Q: One arginine on this target, a MerR family transcriptional regulator from Bifidobacterium, sits among a glutamate, a glutamine and an aspartate of an 80-residue minibinder.

The target sequence is MVGVCPECGREVTAAKTESLRVCRCGALVDIDRLREETAEAADKYHLTRTPAGLSAWLRENYGYDIGRKQIGHWIERGKLPSTRPVEAGYYEFSLREVLAMAMGYSKRQ

The starting binder sequence is SREELRDLIREAIQDLFILGGMMMDEFERYQRRIREEGLSPAGEAREFERFRRAMRVYEARYARKMRKLERLERELAEAQ

This is the structural model for those sequences.
Amino acid sequence: MVGVCPECGREVTAAKTESLRVCRCGALVDIDRLREETAEAADKYHLTRTPAGLSAWLRENYGYDIGRKQIGHWIERGKLPSTRPVEAGYYEFSLREVLAMAMGYSKRQ
Amino acid sequence: SREELRDLIREAIQDLFILGGMMMDEFERYQRRIREEGLSPAGEAREFERFRRAMRVYEARYARKMRKLERLERELAEAQ
Repeated sequence: MVGVCPECGREVTAAKTESLRVCRCGALVDIDRLREETAEAADKYHLTRTPAGLSAWLRENYGYDIGRKQIGHWIERGKLPSTRPVEAGYYEFSLREVLAMAMGYSKRQ
Repeated sequence: SREELRDLIREAIQDLFILGGMMMDEFERYQRRIREEGLSPAGEAREFERFRRAMRVYEARYARKMRKLERLERELAEAQ
């Protein structure tokens, strides 16, 4: 799910390479903007997972295909600056940072 | 294992909290638009329909995660 249509509220899905879609209601949906707005709306939420768990969560909820090793690289390189280790391979991730990073990574692939 | 089940339960509860927060955010956004944007009656009806459809999307996801949580809780109880 990318988000909901800003005109009618229907669920919007898109392939990672799509930048525009026409909703059933006739609205032209800017997919890049919708992804950015979804990430910004997620600013107050955190997600506690292992990197493998976050990989699965992103696929299930947003359709991003990002492996656990890539998430580990983001942590190691400071690409997710609010991320904090909590226990036993779990990290507390900022949902906003994760969604923004996933969007940027998927565009470059 | 019981530890893995507890971890999955904790994760599912967190997912439900996030989804519930998004539903509250959507409702608050709708209320703000009705209160502040000076919409015509037709404009208010369109905003209500948008809100209702958006809420159905989140409600379906919430129900799905609730069923997963219920399955995990049964599995944990049976493991004891």

How does the interface fit together around that arginine?

A: All structures and effects here are a structural model's predictions, plausible but not verified by measurement. The arginine is target R49. On binder helix 1, E11 and D15 form salt bridges with it, and Q14 hydrogen bonds to it. Further along, binder I18, G21, M22 and D25 gather around target Y45. Helix 2 meets the target's N-terminal region, where binder R50 and R53 hydrogen bond to the backbone of the loop from P6 to C8.

Q: What do A60R and R61K do together?

A: They are expected to help, and both enter the parent sequence, the base for the next mutation. On helix 2, K61 does what R61 does, touching target M1 and forming a salt bridge with target E11. Neither alanine nor arginine at position 60 makes a consistent contact in this comparison, so the contacts leave the gain unexplained.

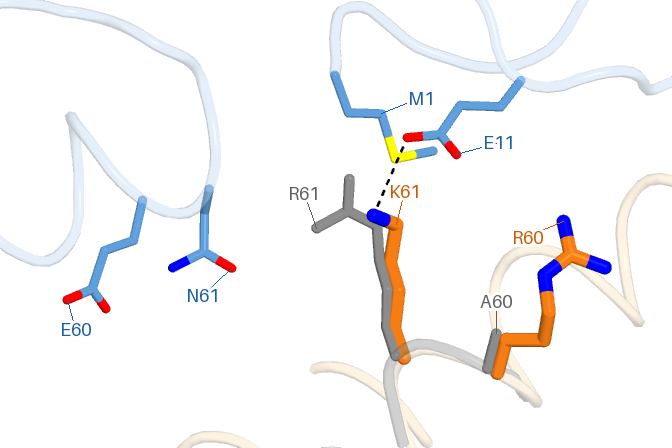
R61K and A60R near target M1, E11, E60 and N61, with old side chains in gray, new ones in orange and target residues in blue. Dashes in these pictures mark polar contacts in a single prediction; the discussion ignores those that don't recur across predictions.

Q: What about I18M with K61R?

A: This mutant is expected to reduce affinity sharply. In the parent sequence, I18 on helix 1 rests against target Y45, but the mutant cannot be placed reliably on the target. K61R merely restores the starting residue, which casts suspicion on the longer, more flexible methionine, though the pair does not isolate it.

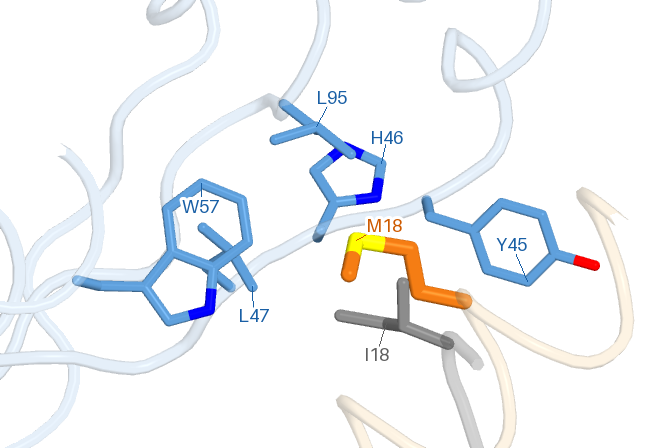
I18M with target Y45, H46, L47, W57 and L95.

Q: And E11D with I18K, both on helix 1?

A: Affinity is expected to stay about the same, so the parent sequence stands. The binder shifts, however. D11 lacks the glutamate's links to target R49 and Y90, and K18 lies against target T38 instead of Y45. Binder D7 and Q14 also lose contacts, while binder I13 reaches target R84 and binder F17 meets target H46 and S82. These new contacts may offset the losses, so neither mutation is shown to be harmless in the original arrangement.

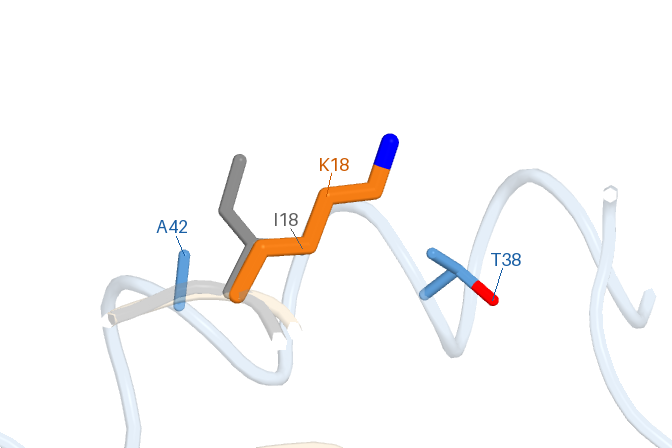
I18K near target T38 and A42, with the old binder laid onto the new arrangement.

Q: How does R50Y fare on helix 2?

A: It is expected to hurt badly. R50 lies along target P6, E7 and C8 and hydrogen bonds to the P6 backbone. Tyrosine touches target V4, P6 and G9 but loses that bond, and binder R53 loses its bond to the target C8 backbone too. An aromatic surface seems a poor substitute for those polar links.

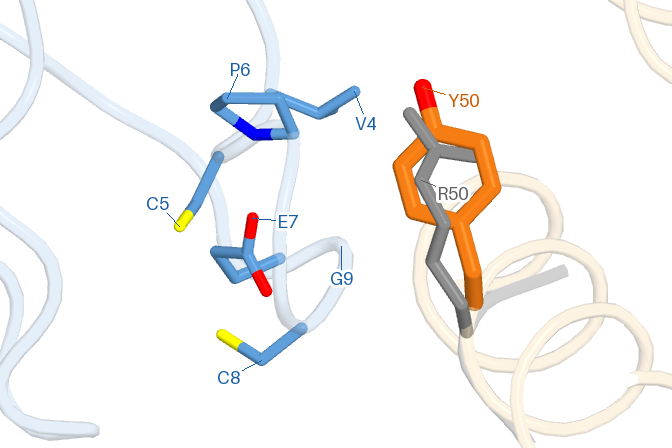
R50Y beside the target stretch from V4 to G9.

Q: What happens with R53L and A54E?

A: A large drop in affinity is expected. L53 still touches target C8 and G9, but its hydrocarbon side chain cannot hydrogen bond to the C8 backbone. E54 stays against target V4 yet loses alanine's backbone bond to target G9. Binder R50 and Y58 also lose contacts, although binder M22 gains one with target Y45. Either missing hydrogen bond could contribute.

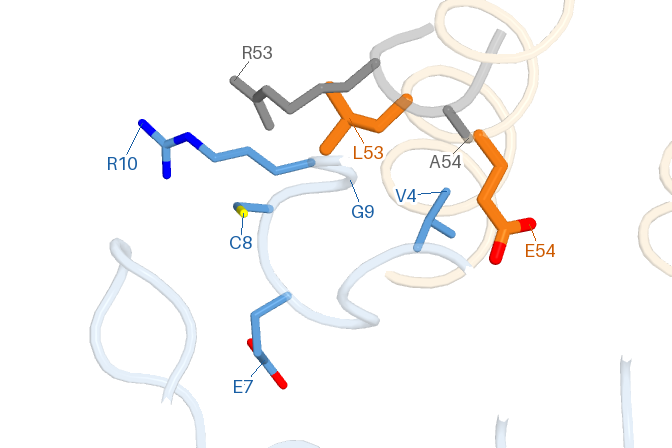
R53L and A54E with target V4, E7, C8, G9 and R10.

Q: Suppose the binder carries E11K?

A: That is expected to hurt severely. Binder E11 forms a salt bridge with target R49 and a hydrogen bond with target Y90, whereas the mutant has no dependable placement. Lysine would put a positive charge beside the arginine, so repulsion is a likely cause.

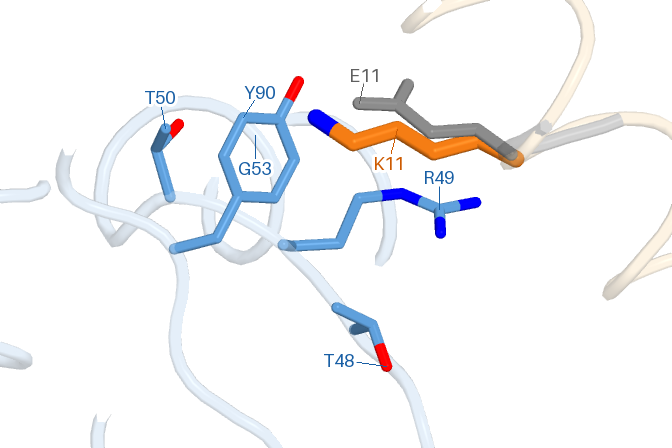
E11K laid onto the earlier design's arrangement, near target T48, R49 and Y90.

Q: What of M22I combined with V57Y?

A: The pair is expected to reduce affinity. Position 22 keeps its hydrogen bond to target Y45, made through the binder backbone. On helix 2, Y57 retains valine's contacts with target M1 and E11 but loses V4. Binder K61 leaves target M1 and E11 for a hydrogen bond with target N61. The bulky ring may displace the lysine, though M22I could share the blame.

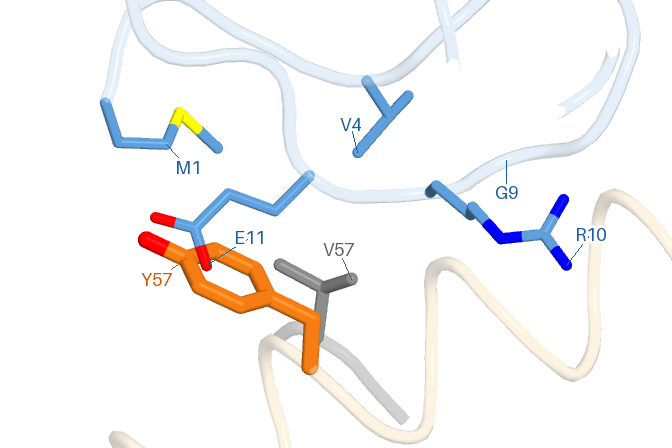
V57Y with target M1, V4, G9, R10 and E11.

Q: What does Q14T do on helix 1?

A: It is expected to reduce affinity greatly. Q14 nestles against target L47 and T48, hydrogen bonding to R49 and to both the backbone and side chain of T48. No trustworthy complex emerges with threonine, which is polar but probably too short to span those partners.

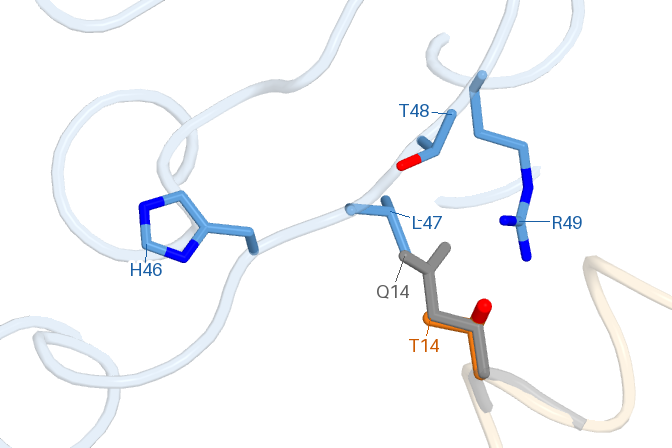
Q14T overlaid on the earlier design's arrangement, with target H46, L47, T48 and R49.

Q: And R53I?

A: This mutation is expected to hurt a great deal. R53 touches target C8, G9 and R10 and bonds to the C8 backbone, while the mutant's position on the target is uncertain. Isoleucine, like leucine, has no side-chain hydrogen bond donor, which may be the problem.

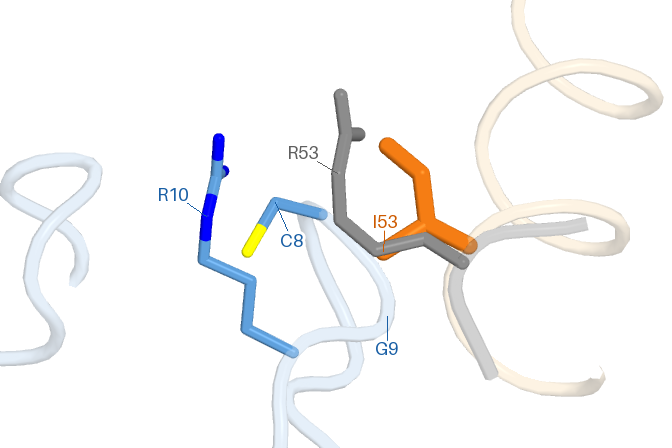
R53I beside target C8, G9 and R10.

Q: How about I18V?

A: Valine is expected to reduce affinity steeply. Both side chains touch target Y45, so the contacts alone do not explain the loss. Valine is one carbon smaller and may fill the space beside the ring less well.

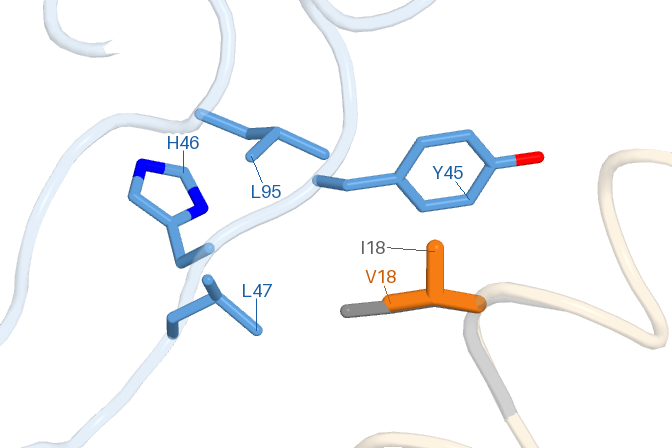
I18V with target Y45, H46, L47 and L95.

Q: What comes of R53N?

A: It is expected to enhance affinity greatly, and it joins A60R and R61K in the parent sequence. N53 keeps the hydrogen bond to the target C8 backbone and the contact with G9, but no longer holds a positive charge near target R10. Leucine and isoleucine also remove that charge, so the likely advantage of asparagine is that it relieves repulsion while still donating the bond.

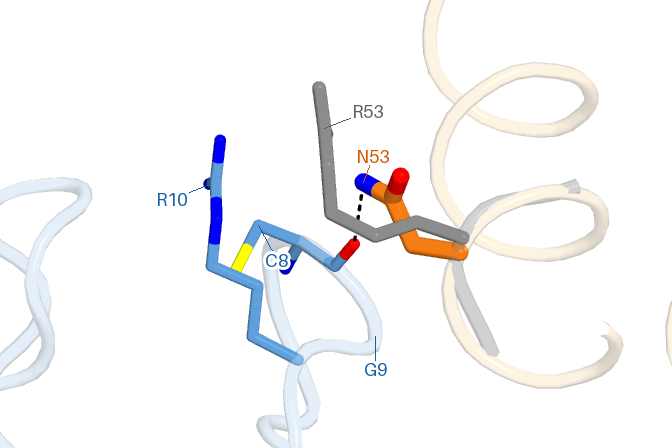
R53N beside target C8, G9 and R10.

Q: From that parent sequence, what does R50E do?

A: It is expected to hurt heavily. R50 bonds to the target P6 backbone and lies against E7, while the mutant finds no reliable fit. Glutamate cannot donate that hydrogen bond and may also be repelled by target E7.

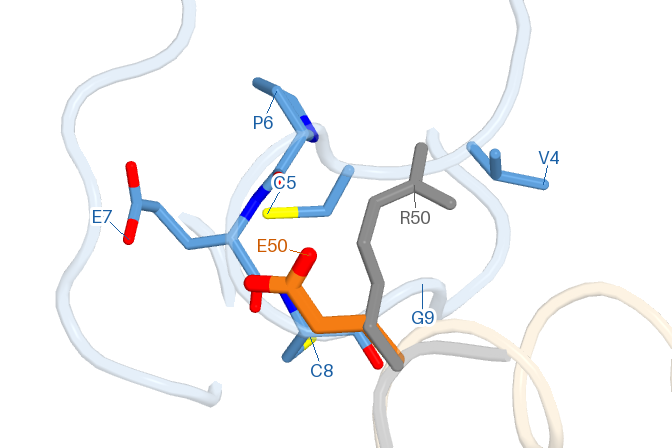
R50E laid onto the earlier design's arrangement, beside target V4 through G9.

Q: What about D7E with R29D, on helix 1?

A: Together they are expected to hurt. Binder position 7 still touches target Y90, but the longer glutamate brings its charge close to target E87, which may repel it. Position 29 has no lasting target contact either way. Binder R50 also loses its bond to the target P6 backbone, and the effects of the two mutations cannot be separated.

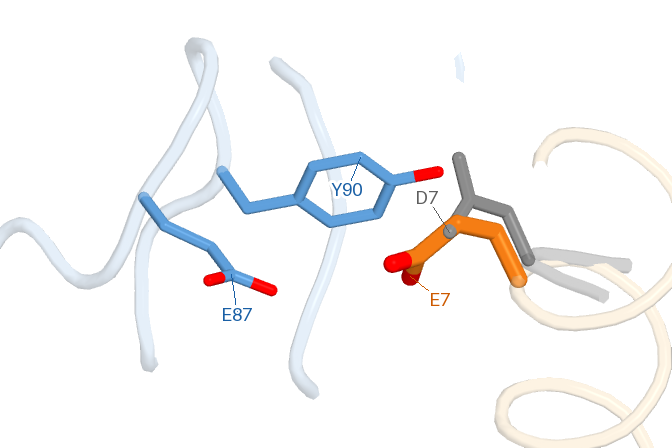
D7E with target E87 and Y90.

Q: And R52M on helix 2?

A: It is expected to make little difference, and it is not carried forward. Neither arginine nor methionine engages the target consistently from this position, which fits the outcome.

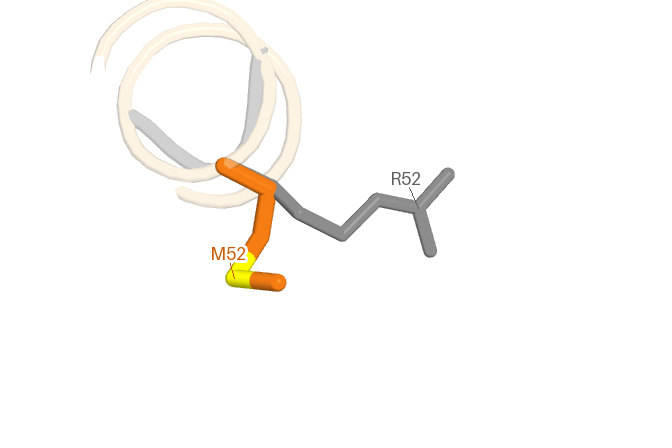
R52M, with no target residue close enough to draw.

Q: How do Q14E and R50Y behave together?

A: This mutant is expected to reduce affinity markedly. E14 keeps its contacts with target L47 and T48 and forms a salt bridge with R49, but lacks the bond that Q14 makes to the target H46 backbone in this parent sequence. Y50 again loses the bond to target P6, and binder A54 comes away from target V4. R50Y alone is expected to hurt badly in the earlier parent sequence, so it could account for this result, leaving the effect of Q14E unknown.

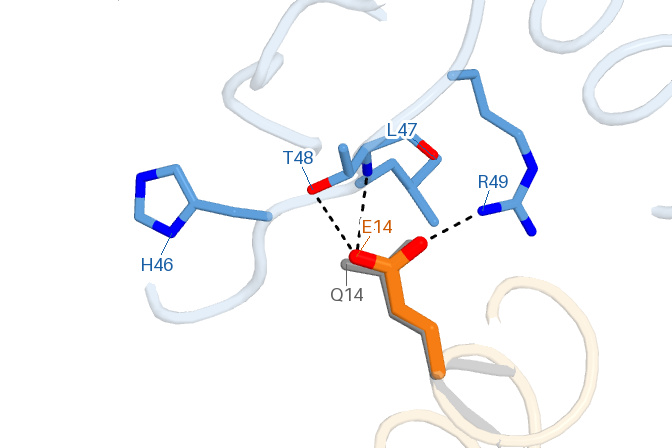
Q14E with target H46, L47, T48 and R49.

Q: What does E11Q do in the binder?

A: It is expected to hurt. Glutamine still lies against target R49, but loses the salt bridge and the hydrogen bond to target Y90, which binder D7 picks up instead. Since glutamine and glutamate are close in shape, the negative charge itself appears to matter here.

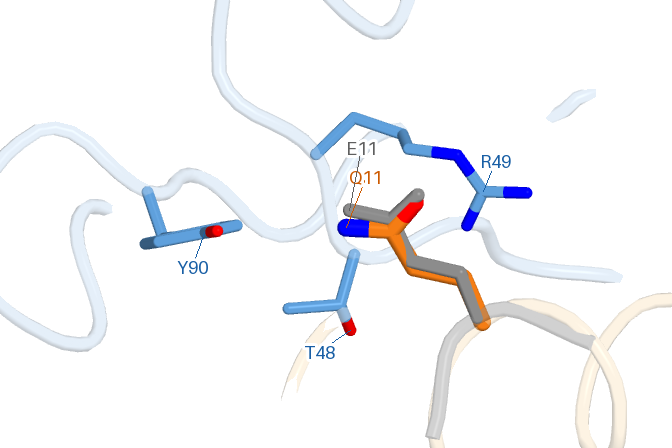
E11Q with target T48, R49 and Y90.

Q: And E11P with I18R?

A: These mutations are expected to reduce affinity drastically. The parent sequence uses the two positions to hold target R49, Y90 and Y45, and the mutant yields no convincing complex. Proline removes the acid and may distort helix 1, while arginine puts a charge at a hydrophobic contact. Either could be responsible.

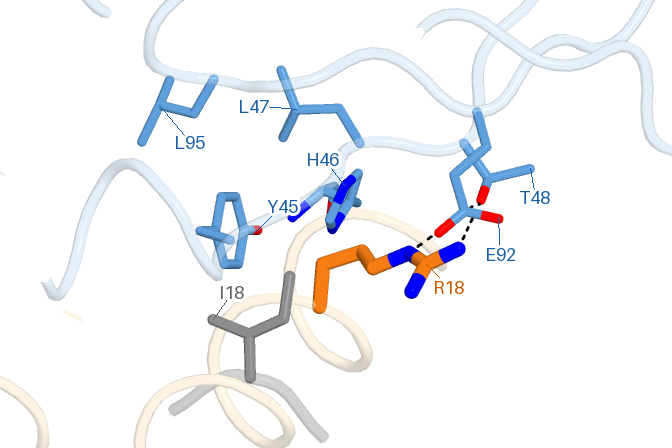
I18R with target Y45, H46, L47, T48, E92 and L95.

Q: Which design comes out best overall?

A: The one carrying A60R, R61K and R53N, which together are expected to enhance affinity greatly over the start. Its interface is predicted with confidence. In it, binder R60 joins K61 in pairing with target E11, and binder Y58 rests against target M1 and V4.

Its sequence is SREELRDLIREAIQDLFILGGMMMDEFERYQRRIREEGLSPAGEAREFERFRNAMRVYERKYARKMRKLERLERELAEAQ

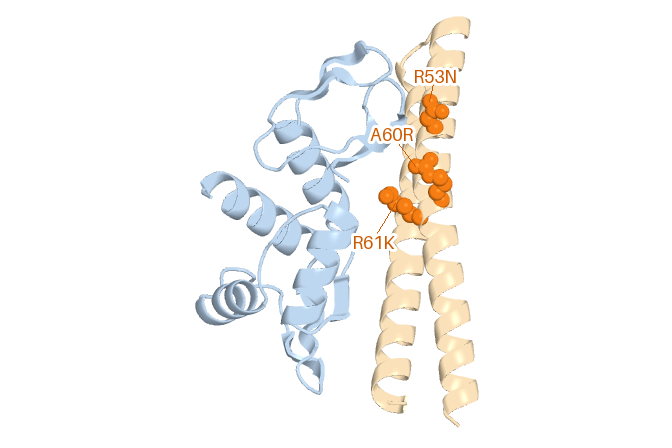
The whole final complex, with the target in pale blue, the binder in pale orange and the side chains that differ from the start as orange spheres.

Q: So what does this target want from a binder?

A: On helix 1, the predictions favor glutamate at 11 to pair with target R49, a long polar side chain such as glutamine at 14 to reach the target strand around T48, and isoleucine at 18 against target Y45. Binder D15 and D25 add salt bridges to target R49 and K44, though no mutant tests them.

On helix 2, they favor hydrogen bond donors for the target's loop backbone, with charges that suit the neighbors: arginine at 50 beside acidic target E7, and neutral asparagine at 53 beside basic target R10. Compact A54 and V57 against target V4, and basic residues at 60 and 61 near target E11, also appear suitable, though that evidence comes from paired mutations.

The predictions argue against trading those donors for hydrophobic or aromatic side chains, shortening binder residues 14 or 18, removing the negative charge at binder position 11, and placing like charges near target R49, E7, R10 or possibly E87.